# Substitutions in a nanobody against a Thermococcus MIP18 family-like domain-containing protein

The target is a MIP18 family-like domain-containing protein from Thermococcus.

Target sequence: MNAEEIYDRLRRVNEPITEMDIVSLGLVERVTVDEDGVKIYLRLAEGIRHPFQNALSWPVRWRIVRDVVKALDDVPKLEILEARNLTRYYPEED

Starting nanobody (VHH) binder, numbered sequentially along the chain: QVQLQESGGGLVQAGSSLRLACAATGSNFEPLNMGWYRQAPGKQRGMVAIIYSNGRTDYADSVKGRFTISRDNAKNTVYLQMNSLKPEDTATYYCHARILLKGGNVVRLEDYWGQGTQVTVSS

Structure prediction before any mutation:
Amino acid sequence: MNAEEIYDRLRRVNEPITEMDIVSLGLVERVTVDEDGVKIYLRLAEGIRHPFQNALSWPVRWRIVRDVVKALDDVPKLEILEARNLTRYYPEED
Amino acid sequence: QVQLQESGGGLVQAGSSLRLACAATGSNFEPLNMGWYRQAPGKQRGMVAIIYSNGRTDYADSVKGRFTISRDNAKNTVYLQMNSLKPEDTATYYCHARILLKGGNVVRLEDYWGQGTQVTVSS
């Protein structure tokens, strides 16, 4: 499964307030695929280049992260990060 | 590499119409959302209109009903039809795009800005 296929699957995940998919909203900064797994970088917090994108509340961020995990439940090595500060949303703690 | 090219600005009388265009060019990219922002002298740059990849649109309250954003996906071009122009619409208009760059094992999103086109509305 390549990065484009994973990115297209993320179109199934909606932002719960607008009910628009997270890809169309520009919330998916980067998808990488290599031998170490799949990394998803999301733009969920205020950050660089922010003036044109509202920050998402923590309950909304958590819902999006859970829905991404469900959409990619067949991916064995999945990591989800905040794009601006690289804070890890998934996996959570040890 | 991606470039945004704006066109269509000018000097017009109040009540007139203008149509702005912004074309995205490059290779291995997909425009997601595109839009128009404007800045008058001494003011902050503000959103005018955004069109998302699924076709939904957002407008600033000050332009609703007068401005219409649309896109031609085959040409990677966004248009802003500006009707019933008012002197307060005078500003530099900037095209903005969030664009997917696709390559190998990576897909990433980048923000691009045009150089701006002047719109001046005289009374």
């Amino acid at each position: 499964m390549n990065a484009e296929e994973i990115y297209d699957r993320l179109r199934r995940v909606n932002e719960p307030i607008t009910e628009m998919d997270i890809v169309s909203l520009g919330l998916v900064e980067r998808v990488t695929v290599d031998e170490d797994g799949v990394k998803i970088y999301l733009r969920l917090a205020e950050g660089i280049r922010h003036p044109f994108q509202n920050a998402l509340s923590w309950p909304v961020r958590w819902r999006i992260v859970r829905d991404v995990v469900k959409a990619l439940d067949d991916v064995p090595k999945l990591e989800i990060l905040e794009a601006r500060n690289l804070t890890r949303y998934y996996p959570e703690e040890d | 590499q991606v470039q945004l090219q704006e066109s269509g600005g000018g000097l017009v009388q109040a009540g007139s119409s203008l149509r702005l265009a912004c074309a995205a060019t490059g290779s291995n990219f997909e425009p997601l959302n595109m839009g128009w922002y404007r800045q008058a002298p001494g003011k902050q740059r503000g959103m005018v209109a955004i069109i998302y990849s699924n076709g939904r649109t957002d407008y600033a309250d000050s332009v609703k009903g007068r401005f219409t954003i649309s896109r031609d996906n085959a040409k990677n071009t966004v248009y802003l039809q500006m009707n019933s122009l008012k002197p307060e619409d005078t500003a530099t208009y900037y095209c903005h795009a969030r664009i997917l760059l696709k390559g190998g094992n990576v897909v990433r999103l980048e923000d691009y800005w045009g150089q701006g086109t002047q719109v001046t509305v005289s009374s």

All structures and outcomes below are model predictions, plausible but untested by experiment.

## Trial 1: V106F and V107T

V106F with V107T scores below the starting design, which remains the baseline. In the binder's CDR3, Val106 packs against target Arg30 and Thr32, while Val107 contacts target Ala3, Glu4 and Tyr7 and forms a backbone hydrogen bond with Val31. The variant has no reliable pose, but added bulk or polarity may disturb this strand pairing.

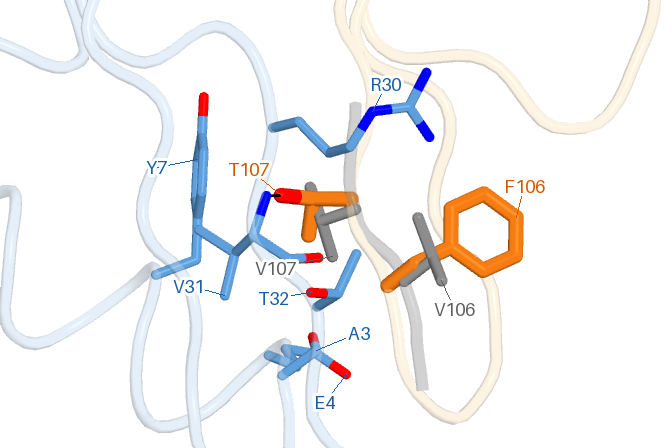
V107T and V106F near target Tyr7, Arg30, Val31 and Thr32, with old side chains gray, new ones orange and target residues blue. Throughout, dashed lines are the polar contacts of just the one model drawn; the discussion ignores those that don't recur across predictions.

## Trial 2: N33T, S53Y and E110I

This combination ranks worse than the baseline. In CDR2, Tyr53 gives up the hydrogen bond from Ser53 to target Ser24, and binder Leu32 loses its packing on target Val23. Binder position 33 stays marginal and position 110 makes no lasting contact, so nothing appears to offset these losses.

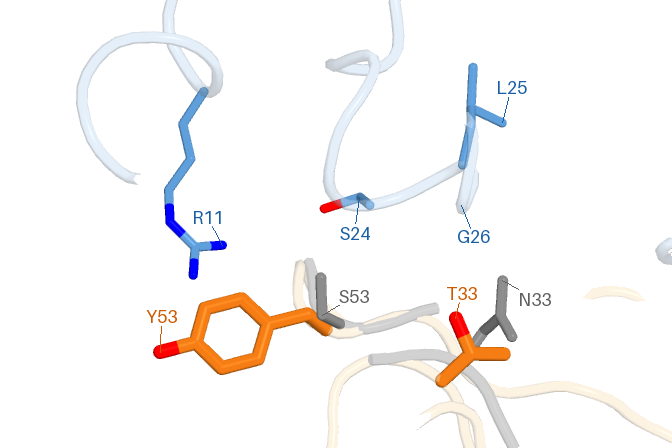
S53Y and N33T beside target Arg11, Ser24 and Leu25.

## Trial 3: N105Y and V107L

Together, N105Y and V107L are predicted to be strongly deleterious. The original CDR3 residues form backbone hydrogen bonds with target Val33 and Val31, respectively. The model cannot place the variant with confidence, perhaps because the larger side chains hinder that close approach.

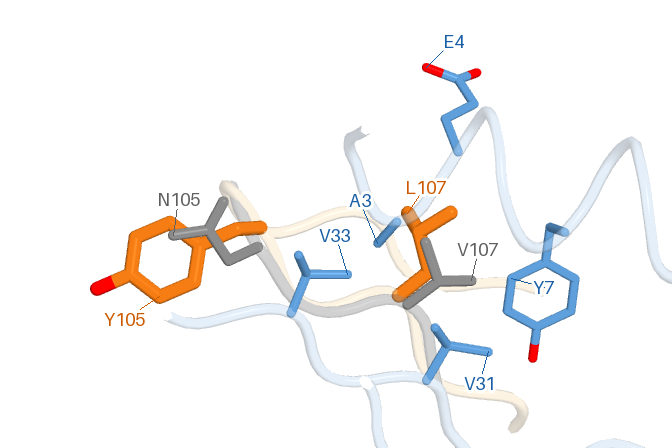
V107L and N105Y near target Tyr7, Val31 and Val33.

## Trial 4: N105I

N105I alone scores far below the baseline, and its pose is uncertain. The backbone bond to target Val33 needs no particular side chain, so the contacts do not explain the loss. Binder Asn105 follows two glycines and may support a turn that beta-branched isoleucine adopts poorly.

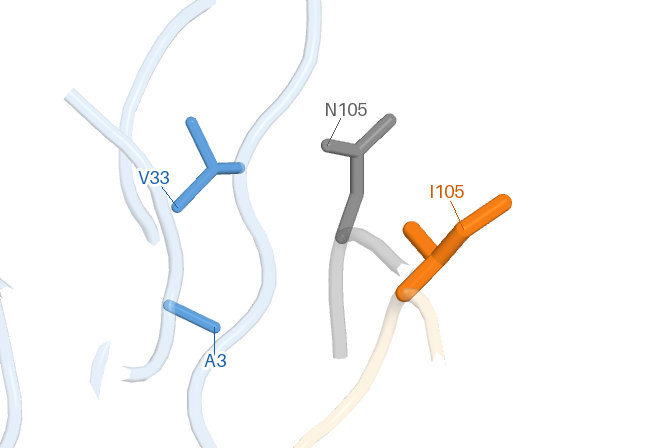
N105I beside target Ala3 and Val33.

## Trial 5: E30I, Y52W and L100W

These substitutions rank far worse and yield no dependable pose. They remove the salt bridge from binder Glu30 to target Arg11, and they enlarge both Tyr52, which lies on target Met20 and Leu25, and Leu100, which lies on target Tyr7. Lost charge pairing or crowding could be responsible.

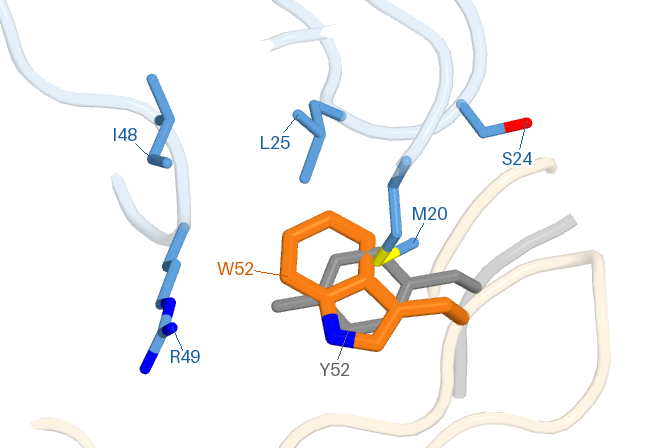
Y52W near target Met20, Ser24 and Leu25.

## Trial 6: L100F and R108K

L100F with R108K is predicted to be harmful. In the baseline's CDR3, Leu100 rests on target Tyr7 and Arg108 on target Arg30. The substitutions preserve hydrophobicity and charge, yet the pose becomes unreliable, suggesting that shape matters at one or both sites.

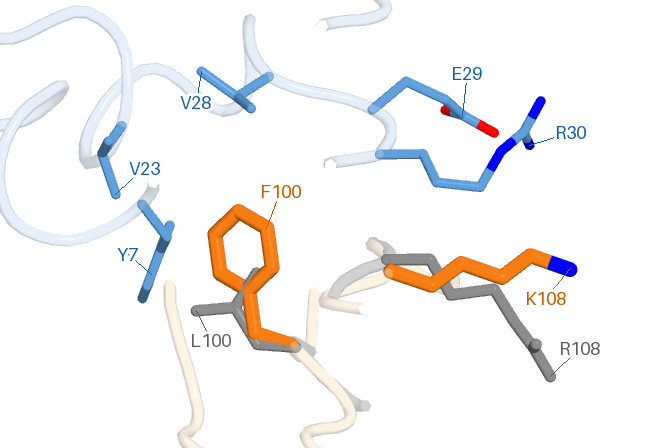
L100F and R108K near target Tyr7, Glu29 and Arg30.

## Trial 7: S53R and D111R

The pair scores below the baseline, without a well-defined pose. Binder Ser53 originally hydrogen-bonds to target Ser24, and Asp111 forms a salt bridge with target Arg43. Reversing the latter charge may replace attraction with repulsion, although its effect is not isolated.

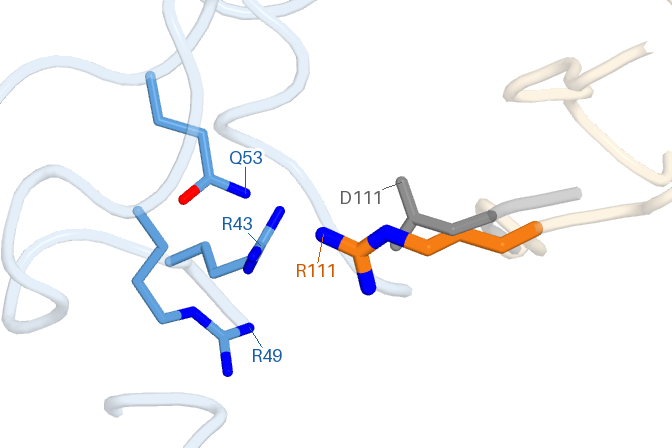
D111R near target Arg43, Arg49 and Gln53.

## Trial 8: Y52S and N105G

A strongly deleterious effect is predicted for Y52S with N105G, and the pose is unresolved. Serine removes the binder ring that covers target Met20 and Leu25. Glycine may loosen the CDR3 turn beside target Val33, consistent with a structural role for Asn105.

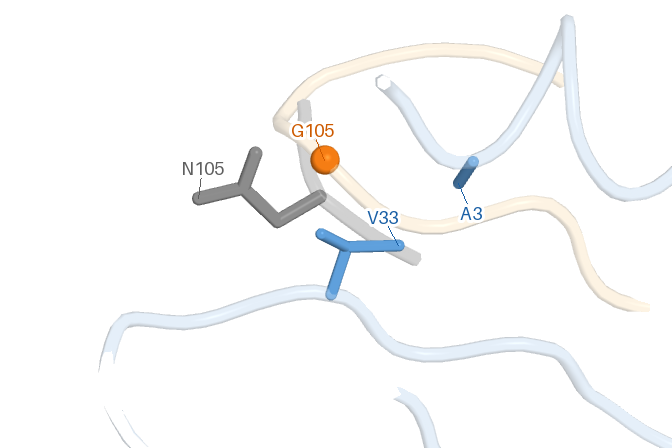
N105G beside target Ala3 and Val33.

## Trial 9: R56K and L109W

R56K with L109W scores far above the baseline and replaces it. In CDR2, Lys56 packs on target Met20 as arginine does. In CDR3, Trp109 retains leucine's backbone bond to target Glu29 and its packing on Glu29 and Arg43, while adding hydrogen bonds to the backbone of Gly26 and Val28. Binder Ile50 gains contact with target Phe52, and binder Leu32 loses its packing on Val23.

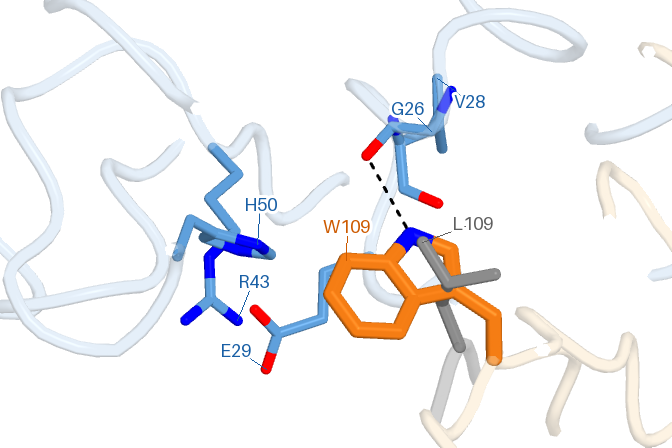
L109W among target Gly26, Val28, Glu29 and Arg43.

## Trial 10: W109L

Reverting Trp109 while keeping Lys56 ranks far worse, so the tryptophan stays. Leucine still packs in the site and pairs with the backbone of target Glu29, but the hydrogen bonds to Gly26 and Val28 disappear. This isolates position 109 as the main source of the preceding gain, probably because indole combines a broad surface with an NH donor.

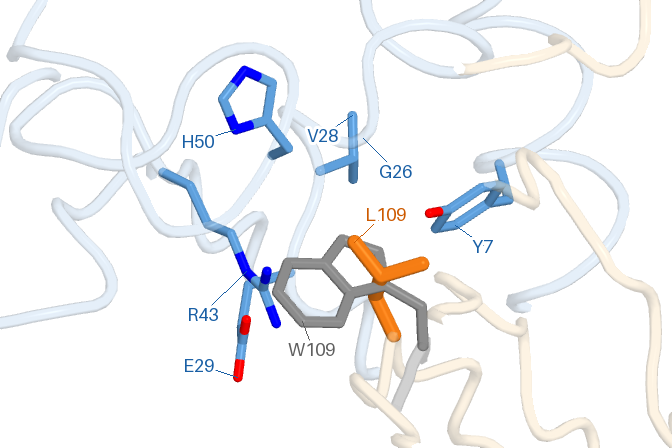
W109L among target Gly26, Val28, Glu29 and Arg43.

## Trial 11: Y52R, N54T and K102S

This set is predicted to be very harmful and leaves the pose in doubt. Arg52 puts a charge where binder Tyr52 covers the nonpolar target residues Met20 and Leu25, and Ser102 shortens a side chain that lies against target Glu4. Either may matter, whereas binder Asn54 only grazes Met20 in the baseline.

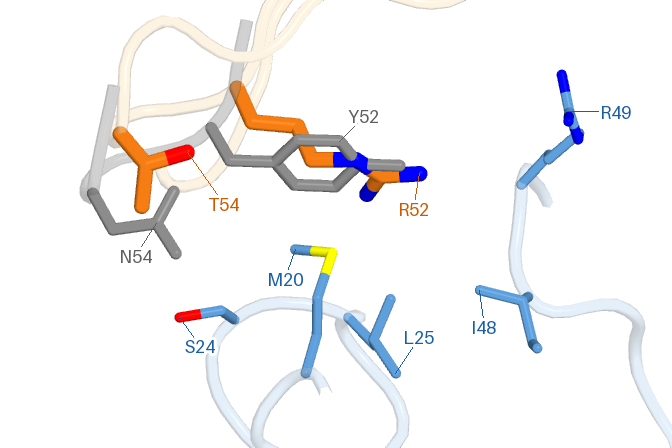
Y52R and N54T near target Met20, Ser24 and Leu25.

## Trial 12: E30I, L32D and K102F

The variant scores far below the baseline and cannot be placed reliably. It removes binder Glu30's salt bridge to target Arg11 and binder Lys102's positive charge beside target Glu4. It also introduces an acid at CDR1 position 32, near target Tyr7 and Val23. Poorer charge complementarity is a plausible cause.

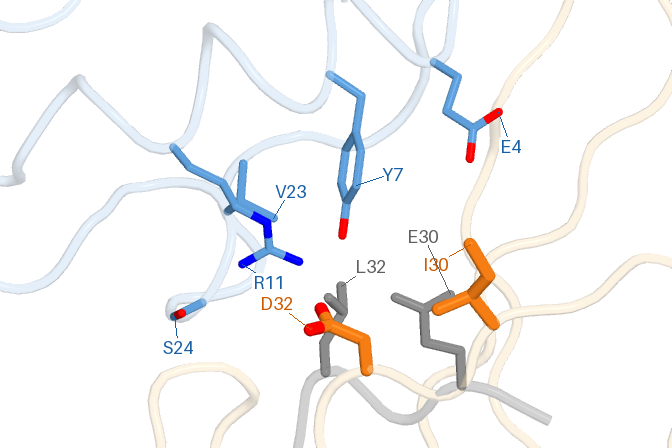
L32D and E30I near target Tyr7, Arg11 and Val23.

## Trial 13: N54Y and G104P

N54Y with G104P ranks worse. Both marginal binder positions gain contacts: Tyr54 packs on target Met20 and Ser24, and Pro104 makes a backbone hydrogen bond with target Ala3. However, binder Ile50 loses its packing on target Phe52, and binder Tyr52 loses Leu25. The new contacts may come at the expense of the existing CDR2 fit.

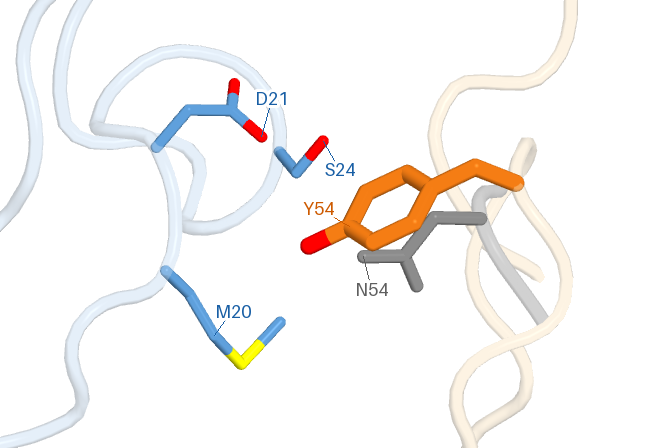
N54Y beside target Met20, Asp21 and Ser24.

## Trial 14: Y52L

Y52L is predicted to be beneficial and is carried into the baseline. Where tyrosine contacts target Met20 and Leu25, leucine contacts Met20, Ser24, Pro51 and Phe52. Binder Asn33 gains a hydrogen bond to the target's Ser24 backbone, and binder Leu32 and Ile50 pack on Val23 and Pro51, respectively. A compact nonpolar side chain may let the neighboring loops settle closer.

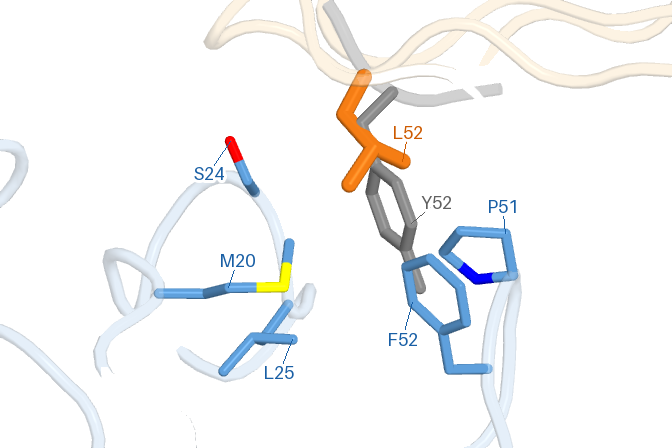
Y52L among target Met20, Ser24, Pro51 and Phe52.

## Trial 15: N33L, D58I and R98L

This combination scores below the baseline. In CDR1, Leu33 cannot keep asparagine's hydrogen bond to the backbone of target Ser24. In CDR2, Ile58 trades aspartate's contact with target Phe52 for Met20 and Pro51, while in CDR3, Leu98 loses arginine's packing on target His50. Binder Asn54 also loses its bond to target Asp21, and a new salt bridge from binder Asp111 to target Arg49 apparently does not compensate.

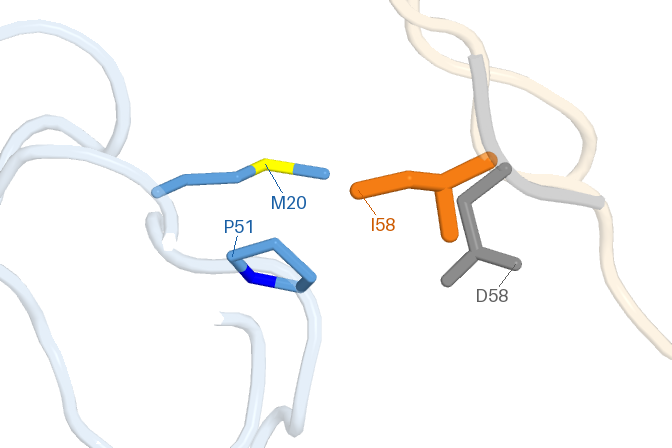
D58I near target Met20 and Pro51, with the old binder laid onto the new pose.

## Trial 16: N54T, D58I and R98L

These substitutions rank better and are retained. Binder Ile58 again packs on target Met20 and Pro51, Leu98 now keeps the His50 contact, and Leu52 exchanges target Phe52 for Leu25. Thr54 gives up asparagine's hydrogen bonds to target Asp21 and Ser24. The gain may reflect nonpolar packing and the removal of a positive charge near target Arg43. The contrast with trial 15 suggests that binder Asn33 matters, but N54T also differs, so no substitution is isolated.

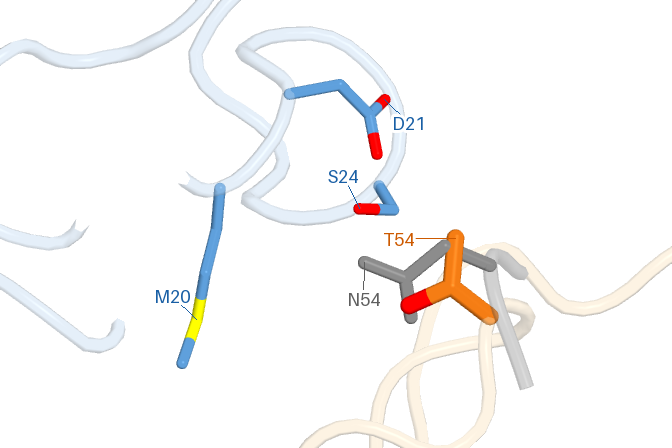
N54T beside target Met20, Asp21 and Ser24.

## The resulting design

The best design comes from trial 16 and carries Y52L, N54T, R56K, D58I, R98L and L109W. It ranks far better than the starting design and has a confidently modelled interface.

Final sequence: QVQLQESGGGLVQAGSSLRLACAATGSNFEPLNMGWYRQAPGKQRGMVAIILSTGKTIYADSVKGRFTISRDNAKNTVYLQMNSLKPEDTATYYCHALILLKGGNVVRWEDYWGQGTQVTVSS

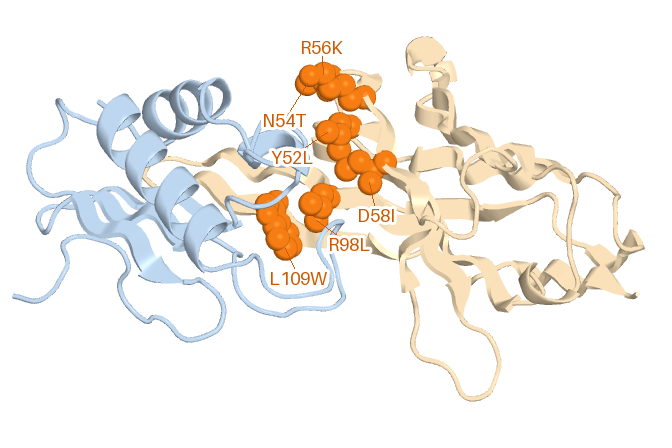
The final complex, with the target pale blue, the binder pale orange and side chains that differ from the start as orange spheres.

## What the predictions favor

The predictions favor a CDR3 whose residues 105, 107 and 109 pair with the target backbone at Val33, Val31 and Glu29. The clearest side-chain preferences here are Asn105 and Trp109, the latter hydrogen-bonding to the backbone of target Gly26 and Val28. Every variant that alters binder Leu100, Val106, Val107 or Arg108 ranks worse, though these are changed only in combinations.

The target surface around Met20, Leu25, His50 and Pro51 appears to suit medium-sized aliphatic side chains: Leu52 and, less certainly, Ile58 and Leu98. Polar binder residues that seem worth keeping are Asn33 near target Ser24, Glu30 opposite Arg11, Lys102 beside Glu4, and Asp111 near Arg43 and Arg49.

The predictions argue against replacing Asn105 or returning to leucine at position 109. More tentatively, they disfavor extra bulk at binder positions 100, 106 and 107, a very large, small or charged residue at 52, and a positive charge at 111.